A site that mixes oily side chains with charges of both signs poses a chemical problem: a binder must cover the nonpolar surface while compensating the charged groups it deprives of water. Here the site spans helices and adjoining loops of a DUF503 domain-containing protein from unclassified Chloroflexota, and the binder is an antibody Fv. All the complexes are computer models, and the binding outcomes are predictions drawn from them, not measurements.

Target sequence: MALCYIEIKIDLPFAQNLKDKRSILTSISSRISKKYNVSIAEIDFNDVWKSAKLGMAIVAQNGRIFDSMIECITVYIETTFPEIRVSIIHKEIL

Starting design: VH: EVKLVESGGGLVKPGGSLKLSCAASGFDFDDYPMSWVRQTPEKRLEWVVSIYVLGLIYYLDSVKGRFTVSRDNARNILYLQMTSLRSEDTAMYFCARIKVYRSTRALVMDVWGAGTSVTVSS VL: DVLMTQTPLSLPVSLGDQASISCRSSQTLDDDNWNYTLDWFLQKPGQSPKLLIYKVSNRASGVPDRFSGSGSGTDFTLKISRVEAEDLGVYYCFQASFGPSTFGGGTKLEIK

In silico complex, binder last:
Amino acid sequence: MALCYIEIKIDLPFAQNLKDKRSILTSISSRISKKYNVSIAEIDFNDVWKSAKLGMAIVAQNGRIFDSMIECITVYIETTFPEIRVSIIHKEIL
Amino acid sequence: EVKLVESGGGLVKPGGSLKLSCAASGFDFDDYPMSWVRQTPEKRLEWVVSIYVLGLIYYLDSVKGRFTVSRDNARNILYLQMTSLRSEDTAMYFCARIKVYRSTRALVMDVWGAGTSVTVSS
Amino acid sequence: DVLMTQTPLSLPVSLGDQASISCRSSQTLDDDNWNYTLDWFLQKPGQSPKLLIYKVSNRASGVPDRFSGSGSGTDFTLKISRVEAEDLGVYYCFQASFGPSTFGGGTKLEIK
């Protein structure tokens, strides 16, 4: 059994307030969780409405699938939400 | 077999209202941005509105405040509510799916419906 | 607004000819901050537009390799190396680099 933890930075240039940001992040998190077996949380408490950091945890019996799963999730985010910018800024296998 | 089917067009007097529908099938509708594009009797194409997955909406300035785009993701239907219609709104109205090509980072209207006709005439 | 000017308005050809259609924008479209620059569509009689070329030079799925796009800045070209009967119709260029997104006026490709 293996665990992978990644941190994703999201830029939200169109967000107008913190309520807007929370609604957007909830939609992103919910859509990813519908398609992939991952746990997602906002890990940055800051008051910046045009940026966010999400933490994502993936559990698998076998660590060989983490790279392909991260790629699938990254492709899904980039193709579904073209209005945001996404980058992986941290990856750790535990 | 991605398919888009528009309906709800018709003849309307200036100042009137119409609501267009676009039924989508063959793809995960709620994961795609969508657009309305119109073609005038002179065959000019004019982008009208785009609606993005996260709720961002951009309107052509001349329709802003008169047209409202919405989507029903449970039923896979895109709507265009048109009010205060003018003769210059006379056109064939198409809905289109926006697809992202990841390698080029291009957003493209890759699939269009057949269109529904709107005539605004006194 | 970005004005897209297509030339010619009508292009009569014989089957098998090479065809070239020009699109000029009123301002430069090379903007790396956006996810798209310039696309080409074909509308055959009685049909909706279909995507041919996206982001200047990339052929859409199922588009024959006799279609090619090129250009940069303000000047863009669609070429058809050997015109076939199925290529006849109206060609439109389209920019979405700057809001509002705008189409060219169209070029009708037709038989002499």

Binder residues carry H: for the heavy chain or L: for the light chain, target residues have no prefix, and numbering runs sequentially along each chain.

At the outset, the heavy chain's three binding loops, or CDRs, make the contacts. CDR-H1 offers aspartates to Arg31 and Lys35. CDR-H2 lies against Phe14, Ile24, Ile28 and the stretch from Thr80 to Glu83. CDR-H3 touches Thr79 and Pro82 and extends H:Arg102 to Glu71 and Glu78. Each step mutates the incumbent, the best design so far, and is judged against it.

The H:Leu56→Arg variant is predicted to leave the binder better able to bind the target. The leucine, in CDR-H2, packs only on Phe14, whereas arginine reaches both Phe14 and Glu83. Its long stem can cover an aromatic ring, and its positive tip plausibly suits the nearby acid, although no salt bridge appears. Meanwhile H:Tyr58 gains a hydrogen bond to Glu83, and H:Leu54 gives up Phe14 and Glu83. This variant becomes the incumbent.

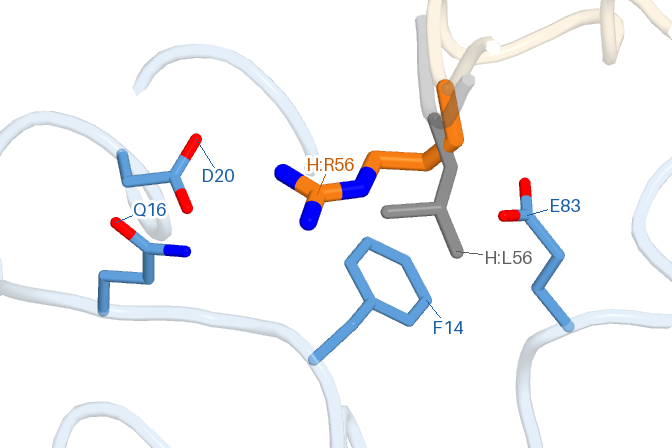
H:Leu56→Arg, with the old side chain in gray, the new one in orange, and target residues including Phe14 and Glu83 in blue. Here and below, any dashes link polar atoms that lie close in one sampled model; the description keeps to bonds found in a majority of the models.

Consider L:Phe98→Leu. Relative to the incumbent, predicted affinity is raised. The phenylalanine in CDR-L3 has no lasting contact with the target, but leucine settles against Pro82. The smaller, more flexible side chain may fit more easily beside the proline's nonpolar ring. The mutation is carried forward.

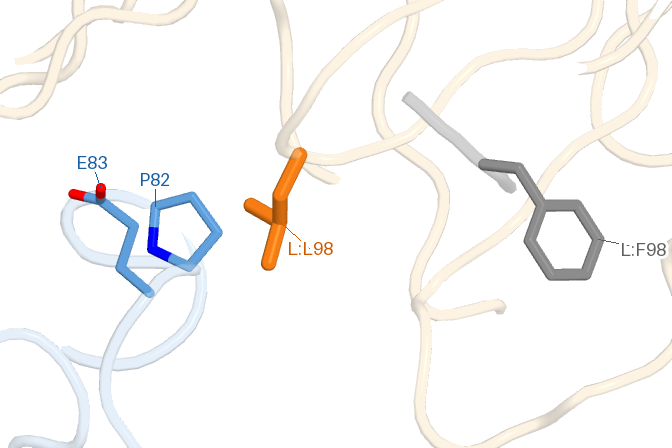
L:Phe98→Leu near Pro82 and Glu83, with the old binder superimposed on the new pose.

With H:Asp28→Tyr in place, the modeled target is engaged about as well as by the incumbent. This CDR-H1 position trades a salt bridge with Lys35 for packing against the same residue. Lysine has a hydrocarbon stem as well as a charge, so the ring may recover roughly what the acid supplied. The incumbent stays.

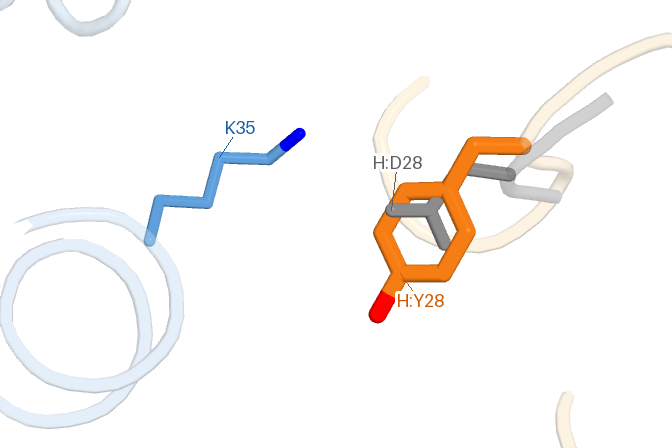
H:Asp28→Tyr beside Lys35.

With H:Tyr58→His in place, predicted binding stays about level. In the incumbent this CDR-H2 tyrosine now only grazes Glu83, and histidine makes no persistent contact. There seems to be little to lose here, and the tyrosine is retained.

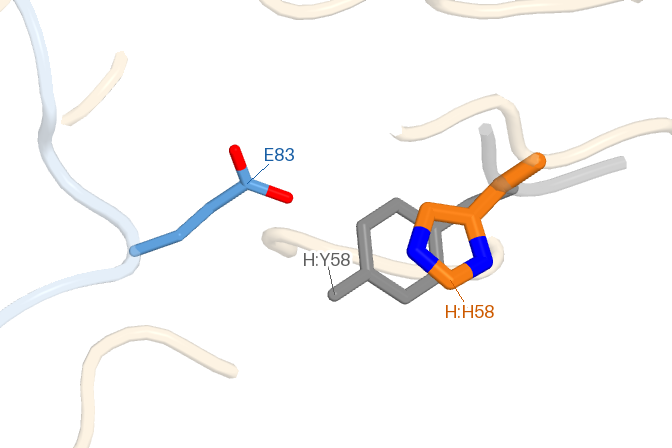
H:Tyr58→His near Glu83.

The H:Asp28→Thr variant is expected to leave the binder far less able to bind. Threonine loses the Lys35 salt bridge and puts nothing in its place. The pose shifts: H:Asp30 loses its backbone hydrogen bond to Arg31, and H:Asp31 loses both its salt bridges, while H:Arg56 finds new contacts with Ile24, Thr80 and Phe81. Since tyrosine is tolerated here, lost charge alone cannot be the explanation. More likely, some hold on Lys35 helps keep CDR-H1 seated. The mutation is dropped.

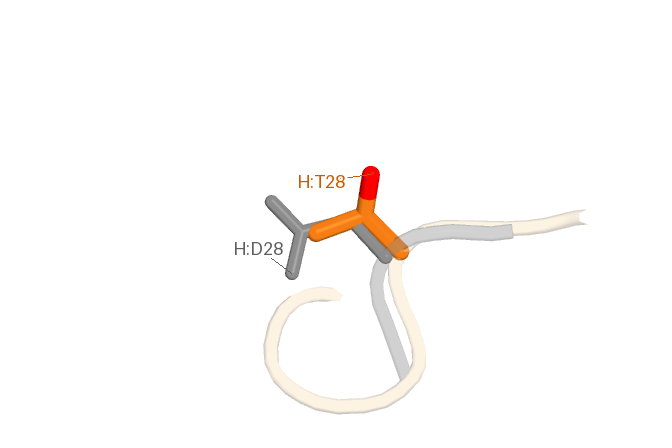
H:Asp28→Thr, with the old binder superimposed on the new pose and no target residue near enough to show.

Consider H:Tyr52→Gln. Computed affinity falls far below the incumbent's. The tyrosine in CDR-H2 packs on Pro82 and Glu83, and aromatic rings are well suited to lying against proline. Losing that broad face may be the cause, but the variant has no reliable pose from which to read new contacts. Tyrosine stays.

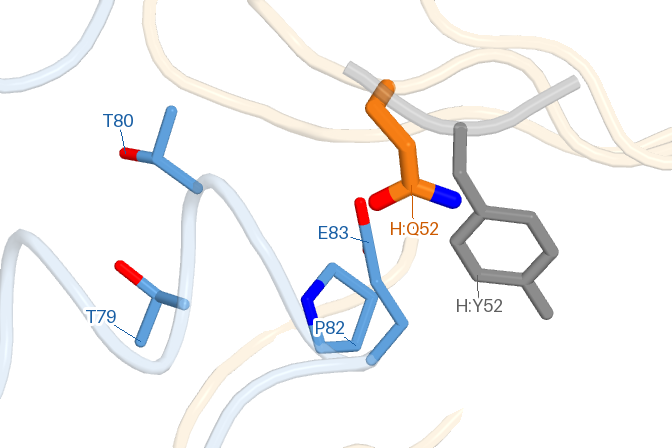
H:Tyr52→Gln with Thr79, Thr80, Pro82 and Glu83.

With L:Asp30→Leu + L:Val56→Ile + L:Pro100→Val in place, the target is predicted to be engaged better than by the incumbent. These positions lie in CDR-L1, CDR-L2 and CDR-L3, respectively, and none holds a steady target contact before or after. L:Leu98 even loses its packing on Pro82. The contacts do not explain the gain, and no single mutation can take the credit. All three pass into the new incumbent.

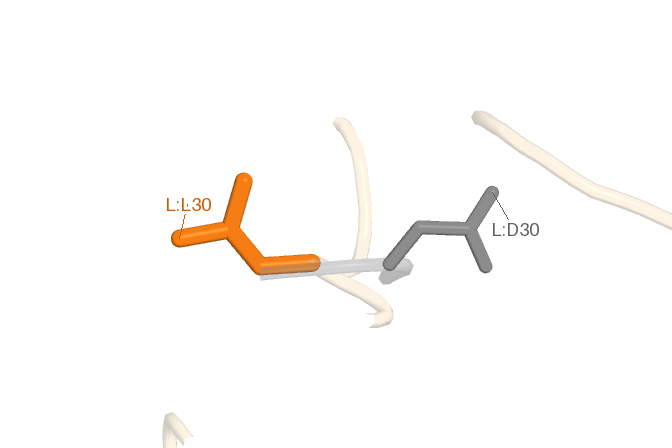
L:Asp30→Leu, with no target residue close enough to be drawn.

With H:Asp31→Thr in place, predicted binding falls. This CDR-H1 aspartate forms salt bridges with Arg31 and Lys35, hydrogen-bonds to Tyr76, and packs on Tyr76 and Thr80. Threonine keeps only the Thr80 packing, presumably because a neutral hydroxyl cannot replace a carboxylate between two positive charges. The H:Asp28 salt bridge and the contact of H:Leu54 with Ile24 also disappear, despite some new packing on Pro82 and Glu83. The incumbent stands.

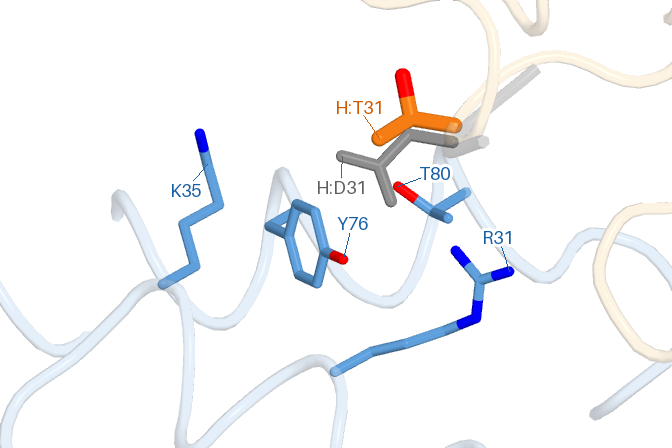
H:Asp31→Thr among Arg31, Lys35, Tyr76 and Thr80.

The H:Tyr52→Asn variant is predicted to leave the binder much less able to bind. Asparagine makes a hydrogen bond to Glu83 but gives up the ring's packing on Pro82 and Glu83. L:Leu98 regains Pro82, while H:Leu54 loses Ile28 and H:Arg56 loses Glu83. Both amides fare poorly here, which suggests that the tyrosine's broad surface is worth more than a new polar contact. The mutation is set aside.

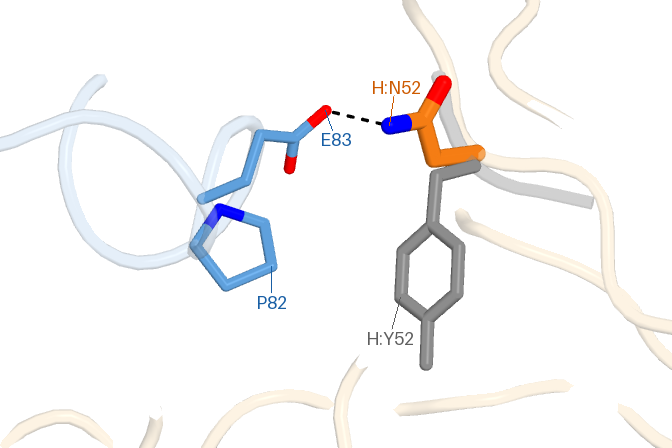
H:Tyr52→Asn beside Pro82 and Glu83.

Consider H:Asp31→Leu + H:Leu54→Phe + L:Asn35→Tyr. Predicted affinity is lowered sharply relative to the incumbent. The set removes the acid serving Arg31 and Lys35, enlarges the CDR-H2 leucine that packs on Ile24, Ile28 and Phe81, and changes a CDR-L1 residue with no regular target contact. No trustworthy pose emerges, and this step cannot apportion the loss among the three. None is kept.

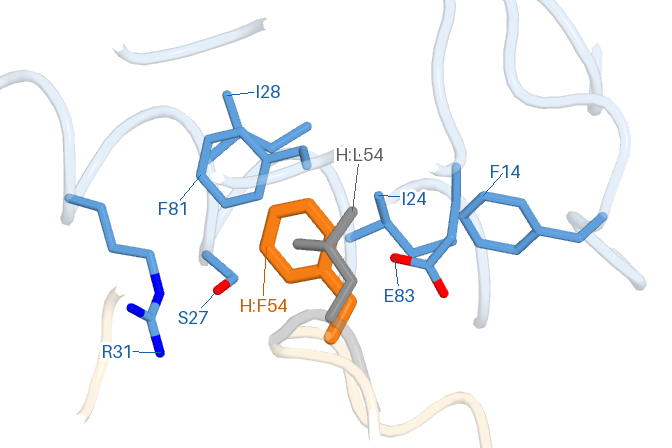
H:Leu54→Phe near Ile24, Ile28 and Phe81, with the variant superimposed on the earlier design's pose.

With H:Asp31→Gly in place, the modeled target is engaged worse than by the incumbent. Glycine only brushes Arg31 and Thr80, so the salt bridges and the Tyr76 hydrogen bond are gone, though L:Leu98 returns to Pro82. Because removing the side chain also hurts, the loss with threonine probably reflects the missing carboxylate more than crowding. Aspartate stays.

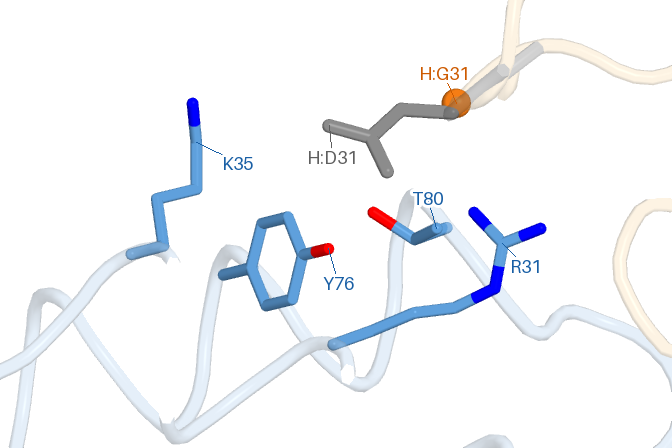
H:Asp31→Gly with Arg31, Lys35, Tyr76 and Thr80.

With H:Asp28→Tyr + H:Leu54→Phe + H:Arg102→Lys in place, computed binding falls steeply. This time H:Tyr28 fails to hold Lys35. H:Phe54 keeps Ile24 and Phe81 but exchanges Ile28 for Glu83, which H:Arg56 no longer touches. In CDR-H3, lysine preserves the packing on Val75 and Glu78, yet forms a salt bridge only with Glu78, where arginine's wider tip also reaches Glu71. Any of these changes could contribute, and the incumbent remains.

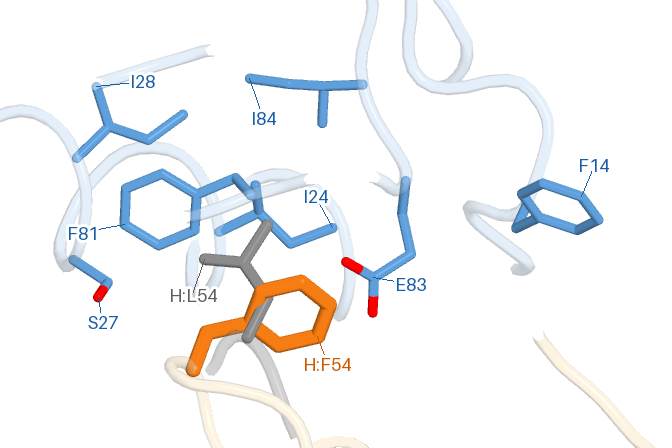
H:Leu54→Phe, one of this step's mutations, near Ile24, Ile28, Phe81 and Glu83.

The H:Leu54→Phe variant is expected to leave the binder far less able to bind. Again the ring touches Ile24, Phe81 and Glu83 but misses Ile28. H:Asp31 loses Thr80 and H:Arg56 loses Glu83, while L:Leu98 picks up Pro82. A flat, rigid ring apparently fits this patch less well than branched leucine. This mutation alone could account for the large losses in both combinations containing it, though that does not show its companions to be harmless. Leucine stays.

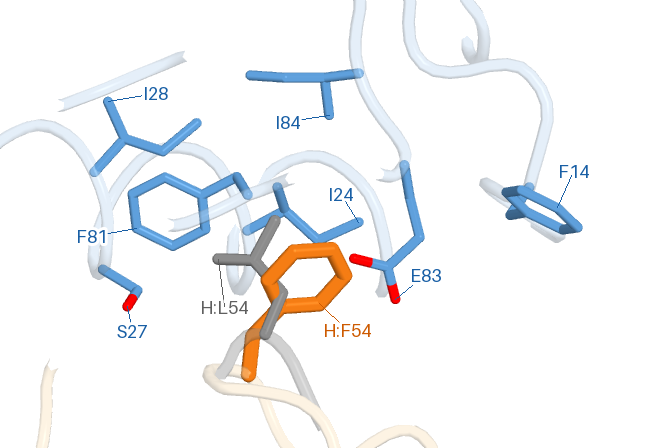
H:Leu54→Phe on its own, beside Ile24, Ile28, Phe81 and Glu83.

Consider H:Leu107→Ile. Predicted affinity is neither appreciably raised nor lowered. Leucine in this CDR-H3 position packs on Pro82, whereas isoleucine, branching nearer the backbone, scarcely reaches it. New packing by L:Leu98 on Pro82 and L:Trp34 on Glu83 may make up the difference. The incumbent is unchanged.

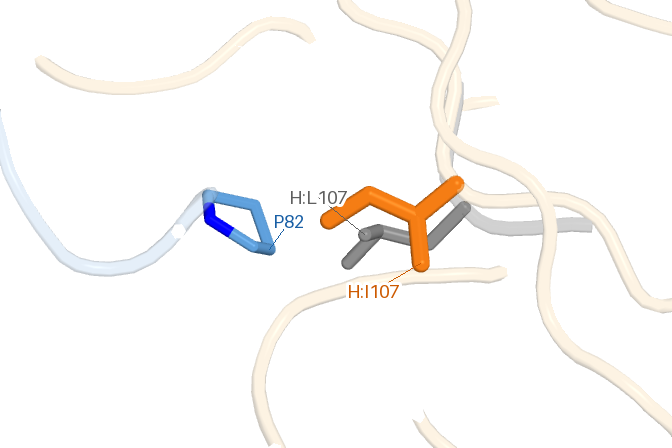
H:Leu107→Ile next to Pro82.

With H:Leu54→Met in place, the target is predicted to be engaged far worse than by the incumbent. Methionine keeps Ile24 and Phe81 but, like phenylalanine, loses Ile28. It is nonpolar and close to leucine in size, so excess bulk cannot be the whole problem at this position. Leucine's forked end seems to be what lets it touch all three residues. The mutation is not adopted.

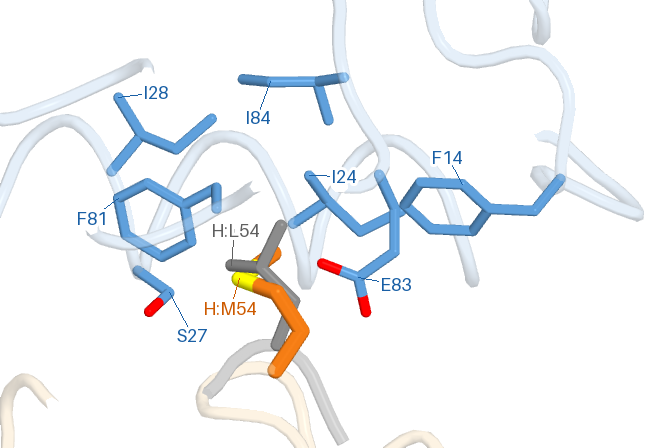
H:Leu54→Met near Ile24, Ile28 and Phe81.

The best design overall therefore carries H:Leu56→Arg + L:Phe98→Leu + L:Asp30→Leu + L:Val56→Ile + L:Pro100→Val. It is predicted to bind far better than the starting design, with a confidently modeled interface in which L:Leu98 rests on Glu83.

Final design: VH: EVKLVESGGGLVKPGGSLKLSCAASGFDFDDYPMSWVRQTPEKRLEWVVSIYVLGRIYYLDSVKGRFTVSRDNARNILYLQMTSLRSEDTAMYFCARIKVYRSTRALVMDVWGAGTSVTVSS VL: DVLMTQTPLSLPVSLGDQASISCRSSQTLLDDNWNYTLDWFLQKPGQSPKLLIYKISNRASGVPDRFSGSGSGTDFTLKISRVEAEDLGVYYCFQASLGVSTFGGGTKLEIK

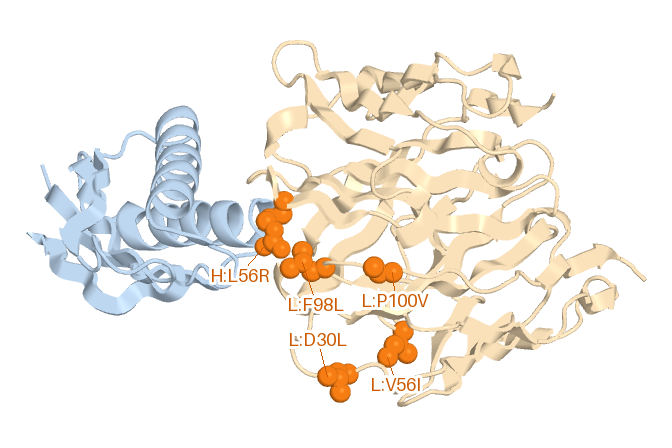
The whole final complex, with the target in pale blue, the binder in pale orange and side chains that differ from the start as orange spheres.

For this target, the predictions favor closely fitted packing flanked by complementary charges. The patch of Ile24, Ile28 and Phe81 prefers branched leucine at H:54, while Pro82 and Glu83 prefer the broad ring of tyrosine at H:52. Arg31, Lys35 and Tyr76 call for aspartate at H:31, supported by a residue at H:28 that holds Lys35 through charge or packing. Arginine is favored over leucine at H:56, between Phe14 and Glu83, and leucine over phenylalanine at L:98. Arginine at H:102 pairs with both Glu71 and Glu78, although its contribution is never tested alone. H:58 and H:107 tolerate the conservative changes tried, and light-chain positions without direct contacts can still matter.

The predictions argue against phenylalanine or methionine at H:54, amides at H:52, threonine at H:28, and removing the carboxylate at H:31.